The starting design was an antibody Fv modelled against a helical surface of a DUF1657 domain-containing protein from Clostridium. All structures and binding effects described here were computed, and none was measured.

Target sequence: MNCYEAMKRMLEIDSKMLELGKLLANAKTVDDKARYEASIDTLELEFIKLKHQLQFTELNTNNPLNL

Starting design: VH: QVQLQQSGPRLVRPSQTLSLTCAISGDSITNDDVVWSWIRQSPSRGLEWLGRTSSLIFWRNKYAVSVESRITVNPDTSRNQFTLQLNSVTPEDTALYYCARSPLTSEDSEKFAYWGQGTLVTVSS VL: QSALTQPASVSGSPGQSITISCTGTSSDIGDDKYVHWYQQHPDKAPKVLLYENSKRASGVSSRFSGSKSGNTASLTISGLQAEDQADYHCQSYTSNMRAVFGGGTKLTVL

Computed backbone of the complex, before any changes:
């Protein structure tokens, strides 16, 4: 996975967590609430991992596409 | 240096809401490399993590299961502080309350390196 | 009541070594979980002593060491000194992204 793909995945995760947050807020059963929370937790951990990988990655200065 | 300064009442009556404030200096509550938590300590339960907030995931909060129906942690970016609100308190909520900061990392999850001075809250009539 | 179990108290004489255990379930303290240790003197907030099972915080004496095997973490204090008399807490981060603490151990230096 390159940095552009990591950024796109982070944007996708953000969108998915927003949608799951709405489902969680409207959840009517304990099982649904637990399922949505577990899905959000999994996505959050992936998001944090990608964030840390990007924080330690320098952009190639020979290719000045500042992304 | 990072400092966490707590404030709030020391006596709360049963059934009321406990509210505490943690003011941050030397850092920003919007720092997306850290997590802001509330922890309490009592003789019967020891240290008990209550909940946290982080700016990284749209202020998504996590709460301890034991209090999740009664607790809210609110960031206040304009005052660079965060609050604990615990509803419907009973004498079992009597404890020494701390705010704390931990790093947001996938490896280091939740080592609490910075603590407020502590606020002893008594819940009684 | 605490998710992690510690002995309530431990004692030792100056110069001796003591070990404090911290045990829980796989989901709380298993192979993929880091354990942190805190030292707390009376009327003070806890201070990070060890992190990630065995790494010493800045300024912490090499007399403090930690290990973890299976679902049990251990804090060892060698060359026990009077200033080591304090409460010691273990802490981990559960599978559901929540911090959990041990019940605490009071260390008495005789």
């Amino acid at each position: 996975m390159n940095c552009y793909e990591a950024m796109k995945r982070m944007l996708e995760i953000d969108s998915k967590m927003l949608e799951l947050g709405k489902l969680l807020a409207n959840a009517k059963t304990v099982d649904d609430k637990a399922r949505y929370e577990a899905s959000i937790d999994t996505l959050e951990l992936e998001f944090i991992k990608l964030k840390h990988q990007l924080q330690f990655t320098e952009l190639n200065t020979n290719n000045p596409l500042n992304l | 240096q990072v400092q966490l300064q707590q404030s709030g009442p020391r006596l709360v009556r049963p059934s009321q809401t406990l509210s505490l404030t943690c003011a941050i200096s030397g850092d920003s509550i919007t720092n997306d490399d850290v997590v802001w938590s509330w922890i309490r300590q009592s003789p019967s339960r020891g240290l008990e993590w209550l909940g946290r907030t982080s700016s990284l995931i749209f202020w998504r909060n996590k709460y301890a299961v034991s209090v999740e129906s009664r607790i809210t942690v609110n960031p206040d970016t304009s005052r660079n502080q965060f609050t604990l609100q615990l509803n419907s308190v009973t004498p079992e909520d009597t404890a020494l309350y701390y705010c704390a900061r931990s790093p947001l990392t996938s490896e280091d999850s939740e080592k609490f390196a910075y603590w407020g001075q502590g606020t002893l809250v008594t819940v009684s009539s | 009541q605490s998710a992690l179990t510690q002995p309530a108290s431990v004692s030792g004489s100056p110069g001796q070594s003591i070990t404090i255990s911290c045990t829980g379930t796989s989901s709380d303290i298993g192979d993929d979980k880091y354990v942190h240790w805190y030292q707390q003197h009376p009327d003070k907030a806890p201070k990070v002593l060890l992190y990630e099972n065995s790494k010493r915080a800045s300024g912490v004496s090499s007399r403090f060491s930690g290990s973890k095997s299976g679902n049990t973490a251990s804090l060892t204090i060698s060359g026990l000194q009077a200033e080591d008399q304090a409460d010691y807490h273990c802490q981990s981060y559960t599978s559901n992204m929540r911090a959990v603490f041990g019940g605490g151990t009071k260390l008495t230096v005789l």

Residues are numbered sequentially along each chain, without an antibody numbering scheme. Binder residues are marked heavy or light, and unmarked residues belong to the target.

In CDR-H1, heavy D32 and D33 met K51, with heavy D33 also hydrogen-bonding to Q55. In CDR-H2, heavy L56 and I57 covered a hydrophobic patch around M17 and F47, while heavy R52, R60 and framework K62 engaged the acidic pair D41 and E44. CDR-H3 rested on I48, and light M97 in CDR-L3 lay across D41, E44 and L45.

## Design 1: heavy 107, light 97

Heavy E107→T / light M97→R ranked higher than the start and became the incumbent. Light R97 kept the methionine's contacts with D41 and L45 and formed a salt bridge with E44, which heavy R52 gave up. Heavy 107 had no persistent target contact before or after. Removing an acid and adding a base plausibly suited this acidic surface, although neither change was tested alone.

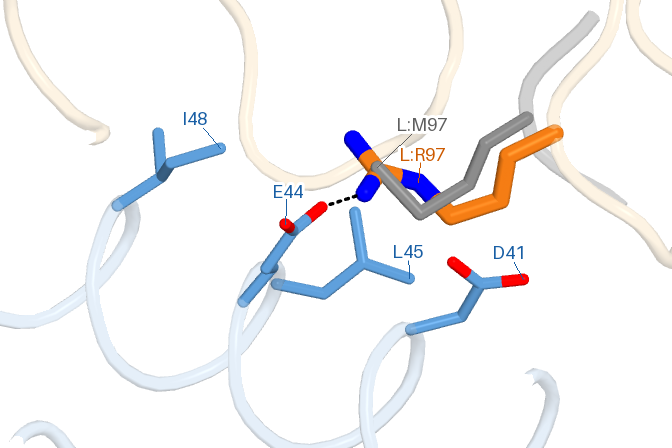
Light M97→R beside D41, E44, L45 and I48, with the old side chain gray, the new one orange and target residues blue. Here and below, any dashes link polar atoms that lie close in one sampled model; a bond that most other predictions lack is treated as absent in the text.

## Design 2: heavy 106

Heavy S106→P ranked lower than the incumbent. Proline retained the serine's contacts with I48 and K49 and reached H52. Elsewhere, light R97 left D41 and L45, heavy K62 switched from E37 to E44, and heavy R52 regained E44. The rigid ring may have shifted the fit at a cost greater than its local gain.

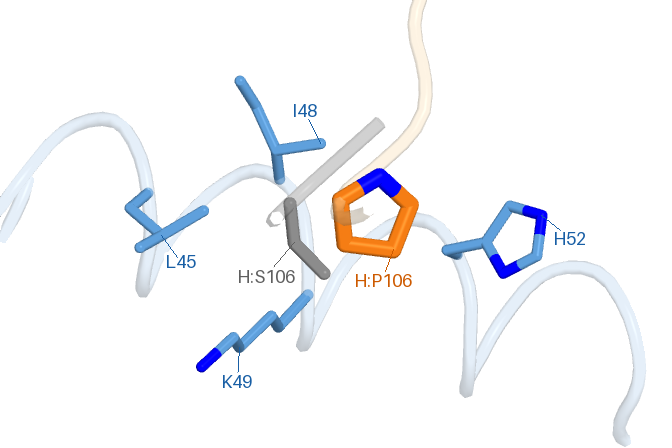
Heavy S106→P near L45, I48, K49 and H52.

## Design 3: light 97 and 98

With light R97→K / light R98→K, the design ranked lower. Light K97 touched L45 but no longer D41 or E44, and both light 98 and heavy K62 lost their salt bridges to E37. Charge was conserved, which suggests that arginine's longer reach and broader hydrogen-bonding group mattered at one or both positions.

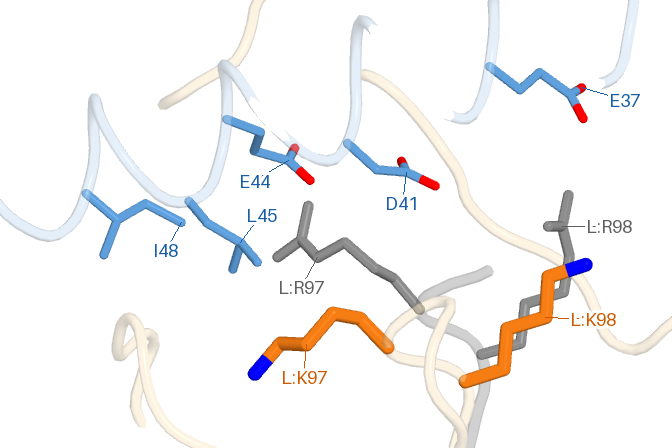
Light R97→K / light R98→K with E37, D41, E44 and L45.

## Design 4: light 95 and 97

Light S95→R / light R97→M ranked below the incumbent. The restored methionine contacted only L45, and light R95, like the serine, found no stable partner. Heavy R52 and K62 paired with E44, the latter leaving E37. An arginine elsewhere in the loop apparently could not replace one facing the acidic patch.

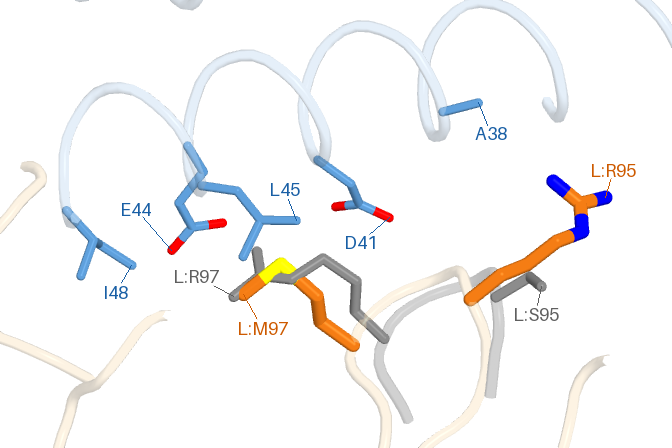
Light S95→R / light R97→M with A38, D41, E44 and L45.

## Design 5: heavy 106, light 97

Heavy S106→I / light R97→G ranked far lower. The complex could not be modelled reliably, so contacts offered no explanation. Glycine removed a side chain that had engaged D41, E44 and L45, and isoleucine added branched bulk where serine had met I48 and K49. Either could have contributed.

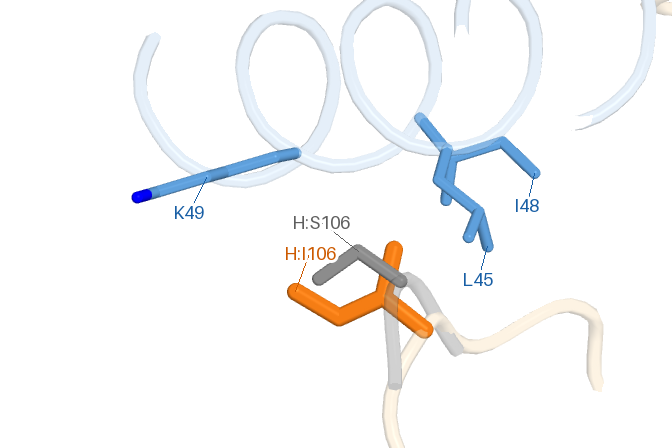
Heavy S106→I with L45, I48 and K49.

## Design 6: light 95

Light S95→Q left the ranking essentially unchanged, and the incumbent was retained. Neither side chain made lasting contact with the target, consistent with a position outside the interface.

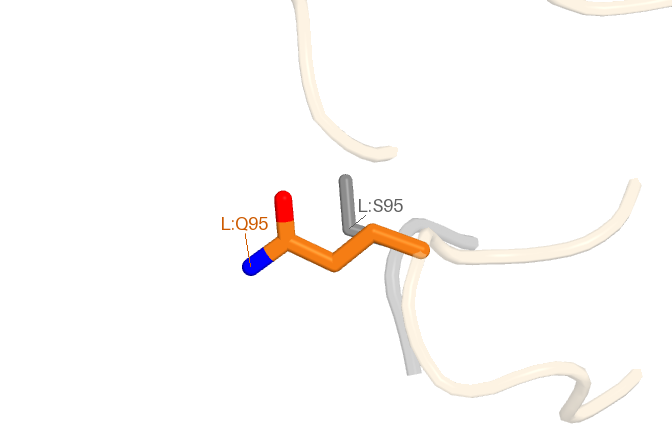
Light S95→Q, with no target residue near enough to be drawn.

## Design 7: heavy 32 and 56

The design carrying heavy D32→Y / heavy L56→M ranked far lower. The aspartate had held K51 through a salt bridge and a backbone hydrogen bond, whereas tyrosine only grazed it. Methionine preserved the leucine's contacts with F47 and K51. Farther away, heavy K62 lost E37 and light R97 lost D41. The missing charge pair at K51 was a likely cause, though the changes were not separated.

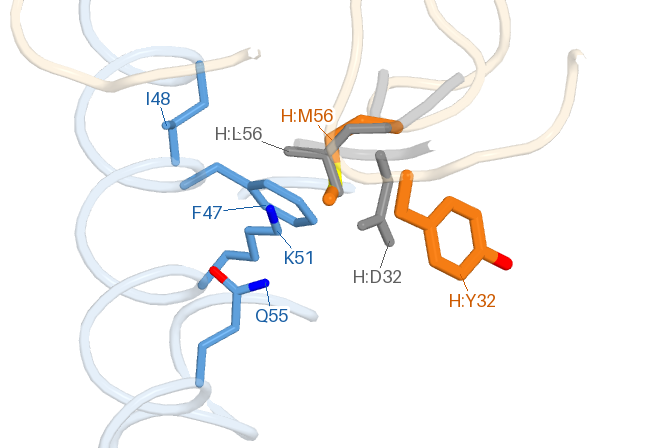
Heavy D32→Y / heavy L56→M around F47, I48, K51 and Q55.

## Design 8: heavy 104 and 108

Heavy L104→D / heavy D108→G ranked lower. Heavy D104 stayed against I48 but lacked the leucine's backbone hydrogen bond to H52. Heavy 108 only brushed L45 in either form, and heavy R52 regained E44. Placing a carboxylate against hydrophobic I48 probably carried a cost, since it sheds water there without gaining a charged partner.

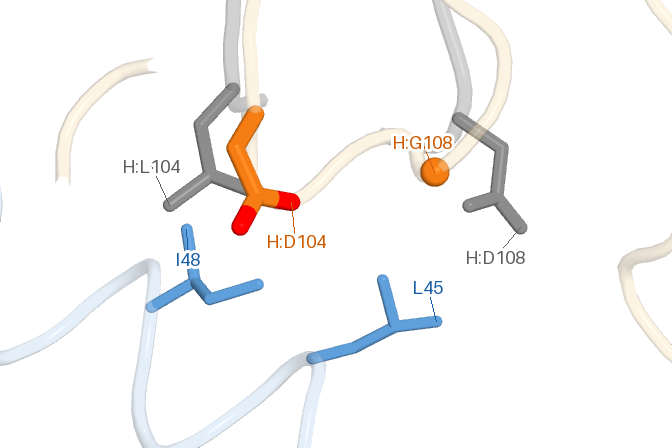
Heavy L104→D / heavy D108→G near L45 and I48.

## Design 9: light 98

On its own, light R98→L lowered the ranking. The arginine's salt bridge to E37 disappeared, leucine made no regular contact in its place, and heavy K62 also lost E37. The same losses had accompanied lysine in design 3, pointing to a preference for arginine itself.

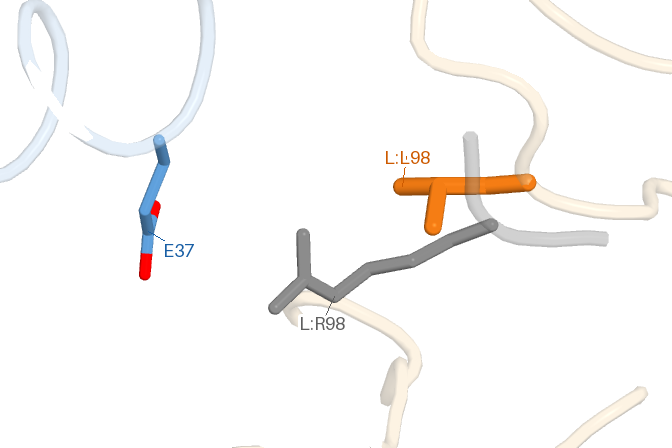
Light R98→L with E37.

## Design 10: heavy 54

Heavy S54→N ranked higher and became the new incumbent. Serine had made no sustained contact, and asparagine only just reached E44. Its neighbors changed more: heavy L56 exchanged K51 for I48, and heavy I57 gained D14 and L18. The benefit may therefore have been indirect, arising from how CDR-H2 was seated.

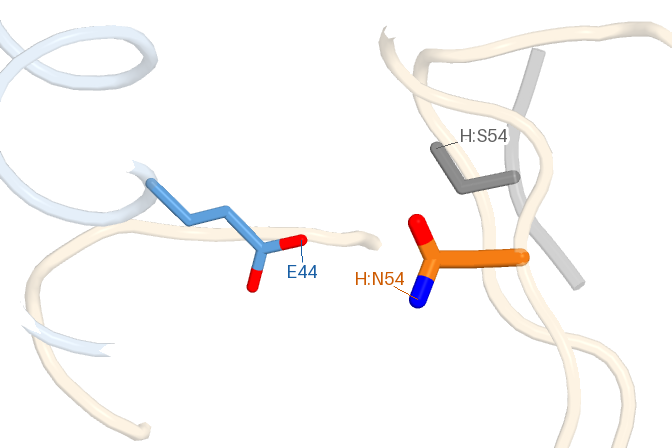
Heavy S54→N beside E44.

## Design 11: heavy 58 and 108

Heavy F58→R / heavy D108→G ranked higher than design 10, and both changes were carried forward. Phenylalanine had lain against M17, L18, G21 and I40, whereas arginine formed a salt bridge with D14. Heavy G108 skimmed L45, where the aspartate now had no consistent contact. Heavy L56 returned from I48 to K51, and heavy I57 released D14 and L18. The new charge pair, the removal of an acid near an acidic target, or both may have outweighed the lost hydrophobic contact.

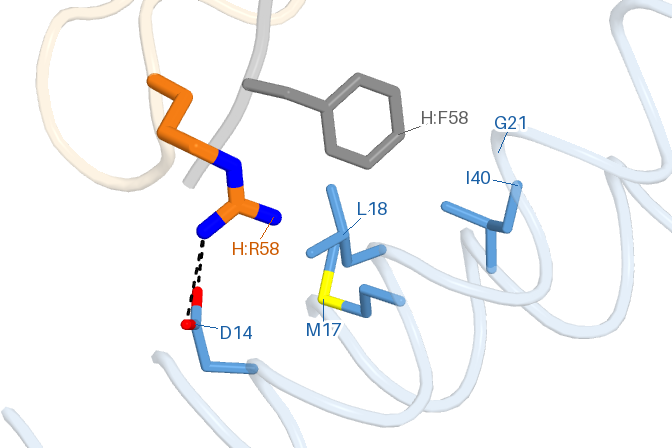
Heavy F58→R among D14, M17, L18, G21 and I40.

## Design 12: heavy 106, light 97

Against this incumbent, heavy S106→Y / light R97→Y ranked lower. Heavy Y106 still met I48 and K49, and light Y97 still met D41 and L45; the arginine's bridge to E44 was already absent in the incumbent. Heavy D32 even regained a backbone hydrogen bond to K51, and heavy R52 its bridge to E44. The contacts did not explain the decline, though losing positive charge near D41 may have contributed.

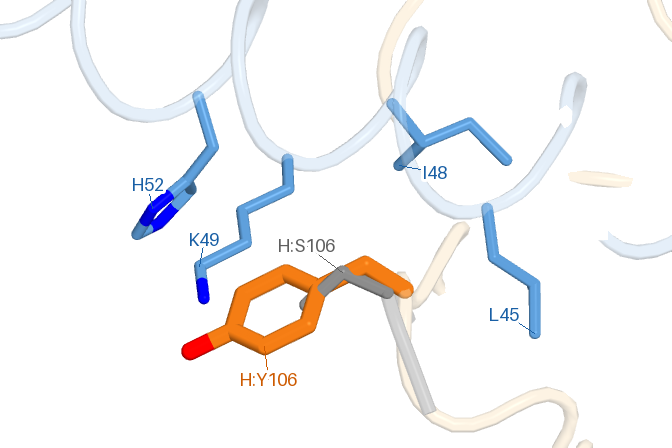
Heavy S106→Y near L45, I48, K49 and H52.

## Design 13: heavy 32 and 108

Heavy D32→I / heavy G108→A produced a lower ranking. Isoleucine remained against K51 but could not form the aspartate's salt bridge, while alanine touched L45 as lightly as glycine had. As in design 7, the result suggested that K51 favored an acidic partner, although a second change was again present.

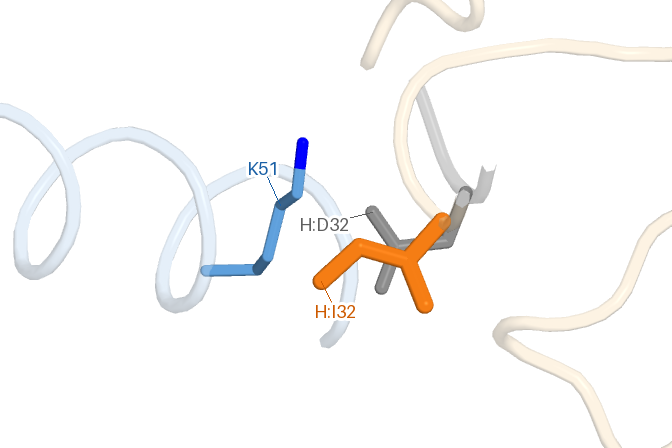
Heavy D32→I beside K51.

## Design 14: heavy 33 and 57

Heavy D33→E / heavy I57→F ranked about level with the incumbent and was not adopted. Glutamate kept the salt bridge to K51 and the hydrogen bond to Q55, adding one to H52. Phenylalanine kept M17 and F47 and extended to E44 and I48, while heavy R60 lost I40. With their chemical character preserved, the larger side chains seemed tolerated together, but the added contacts brought no net gain.

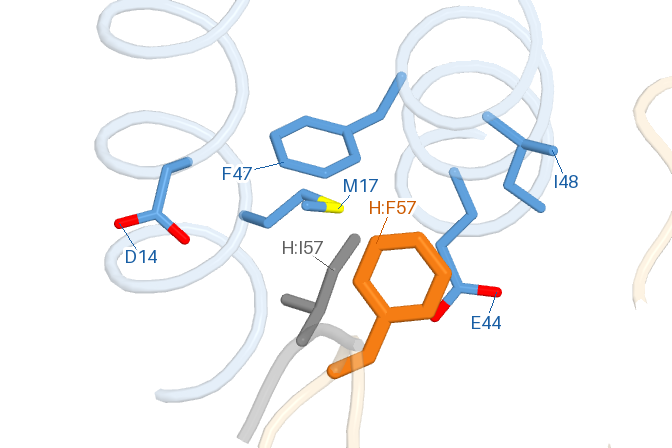
Heavy I57→F among D14, M17, E44, F47 and I48.

## Design 15: heavy 33 and 58

Heavy D33→L / heavy R58→T ranked far below the incumbent. Leucine rested against Q55 but lost the aspartate's hydrogen bond to it and the salt bridge to K51. Threonine gave up the arginine's bridge to D14 and found no replacement. A new contact between heavy L56 and I48 apparently did not offset these polar losses.

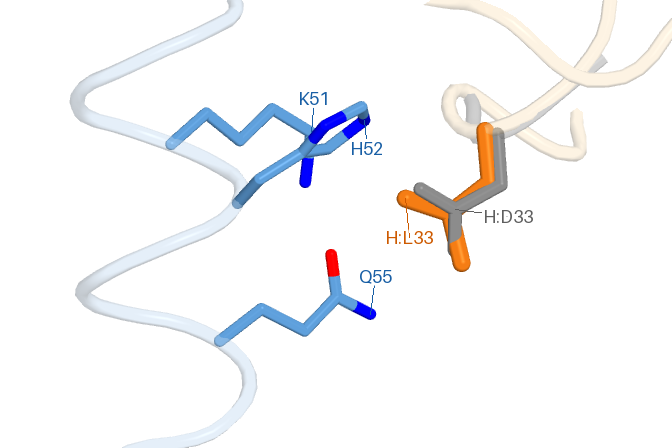
Heavy D33→L with K51, H52 and Q55.

## Design 16: heavy 33

Heavy D33→I alone ranked far lower. The salt bridge to K51 and hydrogen bond to Q55 gave way to glancing contacts, and heavy I57 lost F47. This isolated the importance of heavy 33 and, with the glutamate and leucine designs, implied that the carboxylate mattered more than side-chain length.

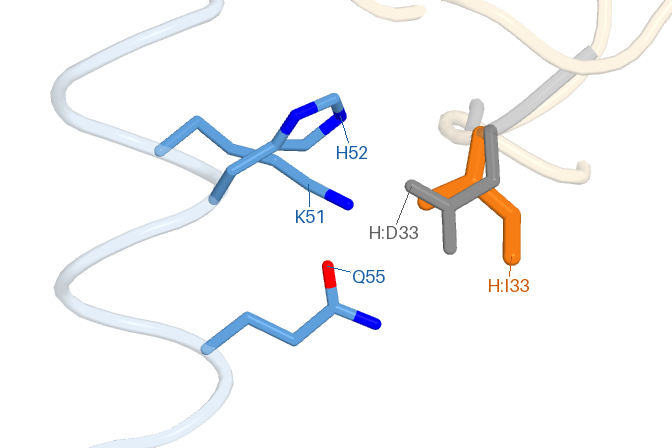
Heavy D33→I with K51, H52 and Q55.

## The final design and the target's preferences

Design 11 was the best overall and ranked far higher than the start, with a moderately confident predicted interface. It carried heavy S54→N / heavy F58→R / heavy E107→T / heavy D108→G / light M97→R.

Final design: VH: QVQLQQSGPRLVRPSQTLSLTCAISGDSITNDDVVWSWIRQSPSRGLEWLGRTNSLIRWRNKYAVSVESRITVNPDTSRNQFTLQLNSVTPEDTALYYCARSPLTSTGSEKFAYWGQGTLVTVSS VL: QSALTQPASVSGSPGQSITISCTGTSSDIGDDKYVHWYQQHPDKAPKVLLYENSKRASGVSSRFSGSKSGNTASLTISGLQAEDQADYHCQSYTSNRRAVFGGGTKLTVL

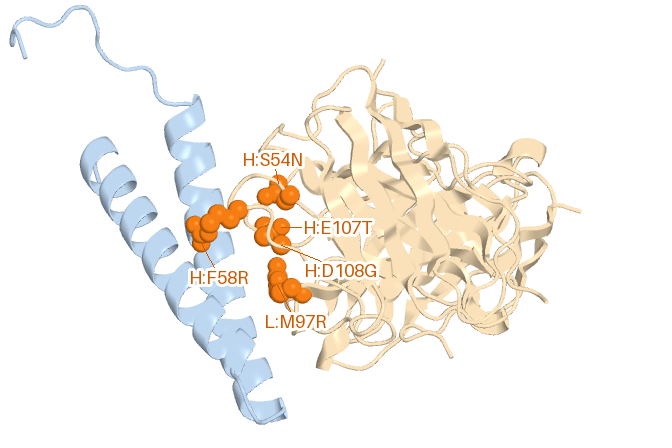
The final complex, with the target pale blue, the binder pale orange and side chains that differ from the start as orange spheres.

The predictions favored a binder that matched the target's charges around a hydrophobic center. K51 called for acids, most clearly at heavy 33, which also hydrogen-bonded to Q55, and probably at heavy 32. The acidic side called for bases: heavy R58 at D14, heavy R60 at E44, heavy K62 at E37 and D41, light R97 beside D41 and light R98 at E37. Heavy E68 complemented K33. In the center, hydrophobic heavy L56, I57 and L104 covered M17, F47 and I48, with a small serine favored at heavy 106 and asparagine at heavy 54.

The predictions argued against nonpolar replacements at heavy 33 or light 98 and against proline at heavy 106. Less directly, they disfavored removing the acid at heavy 32, replacing the CDR-L3 arginines even with lysine, adding bulk at heavy 106 and placing an acid against I48.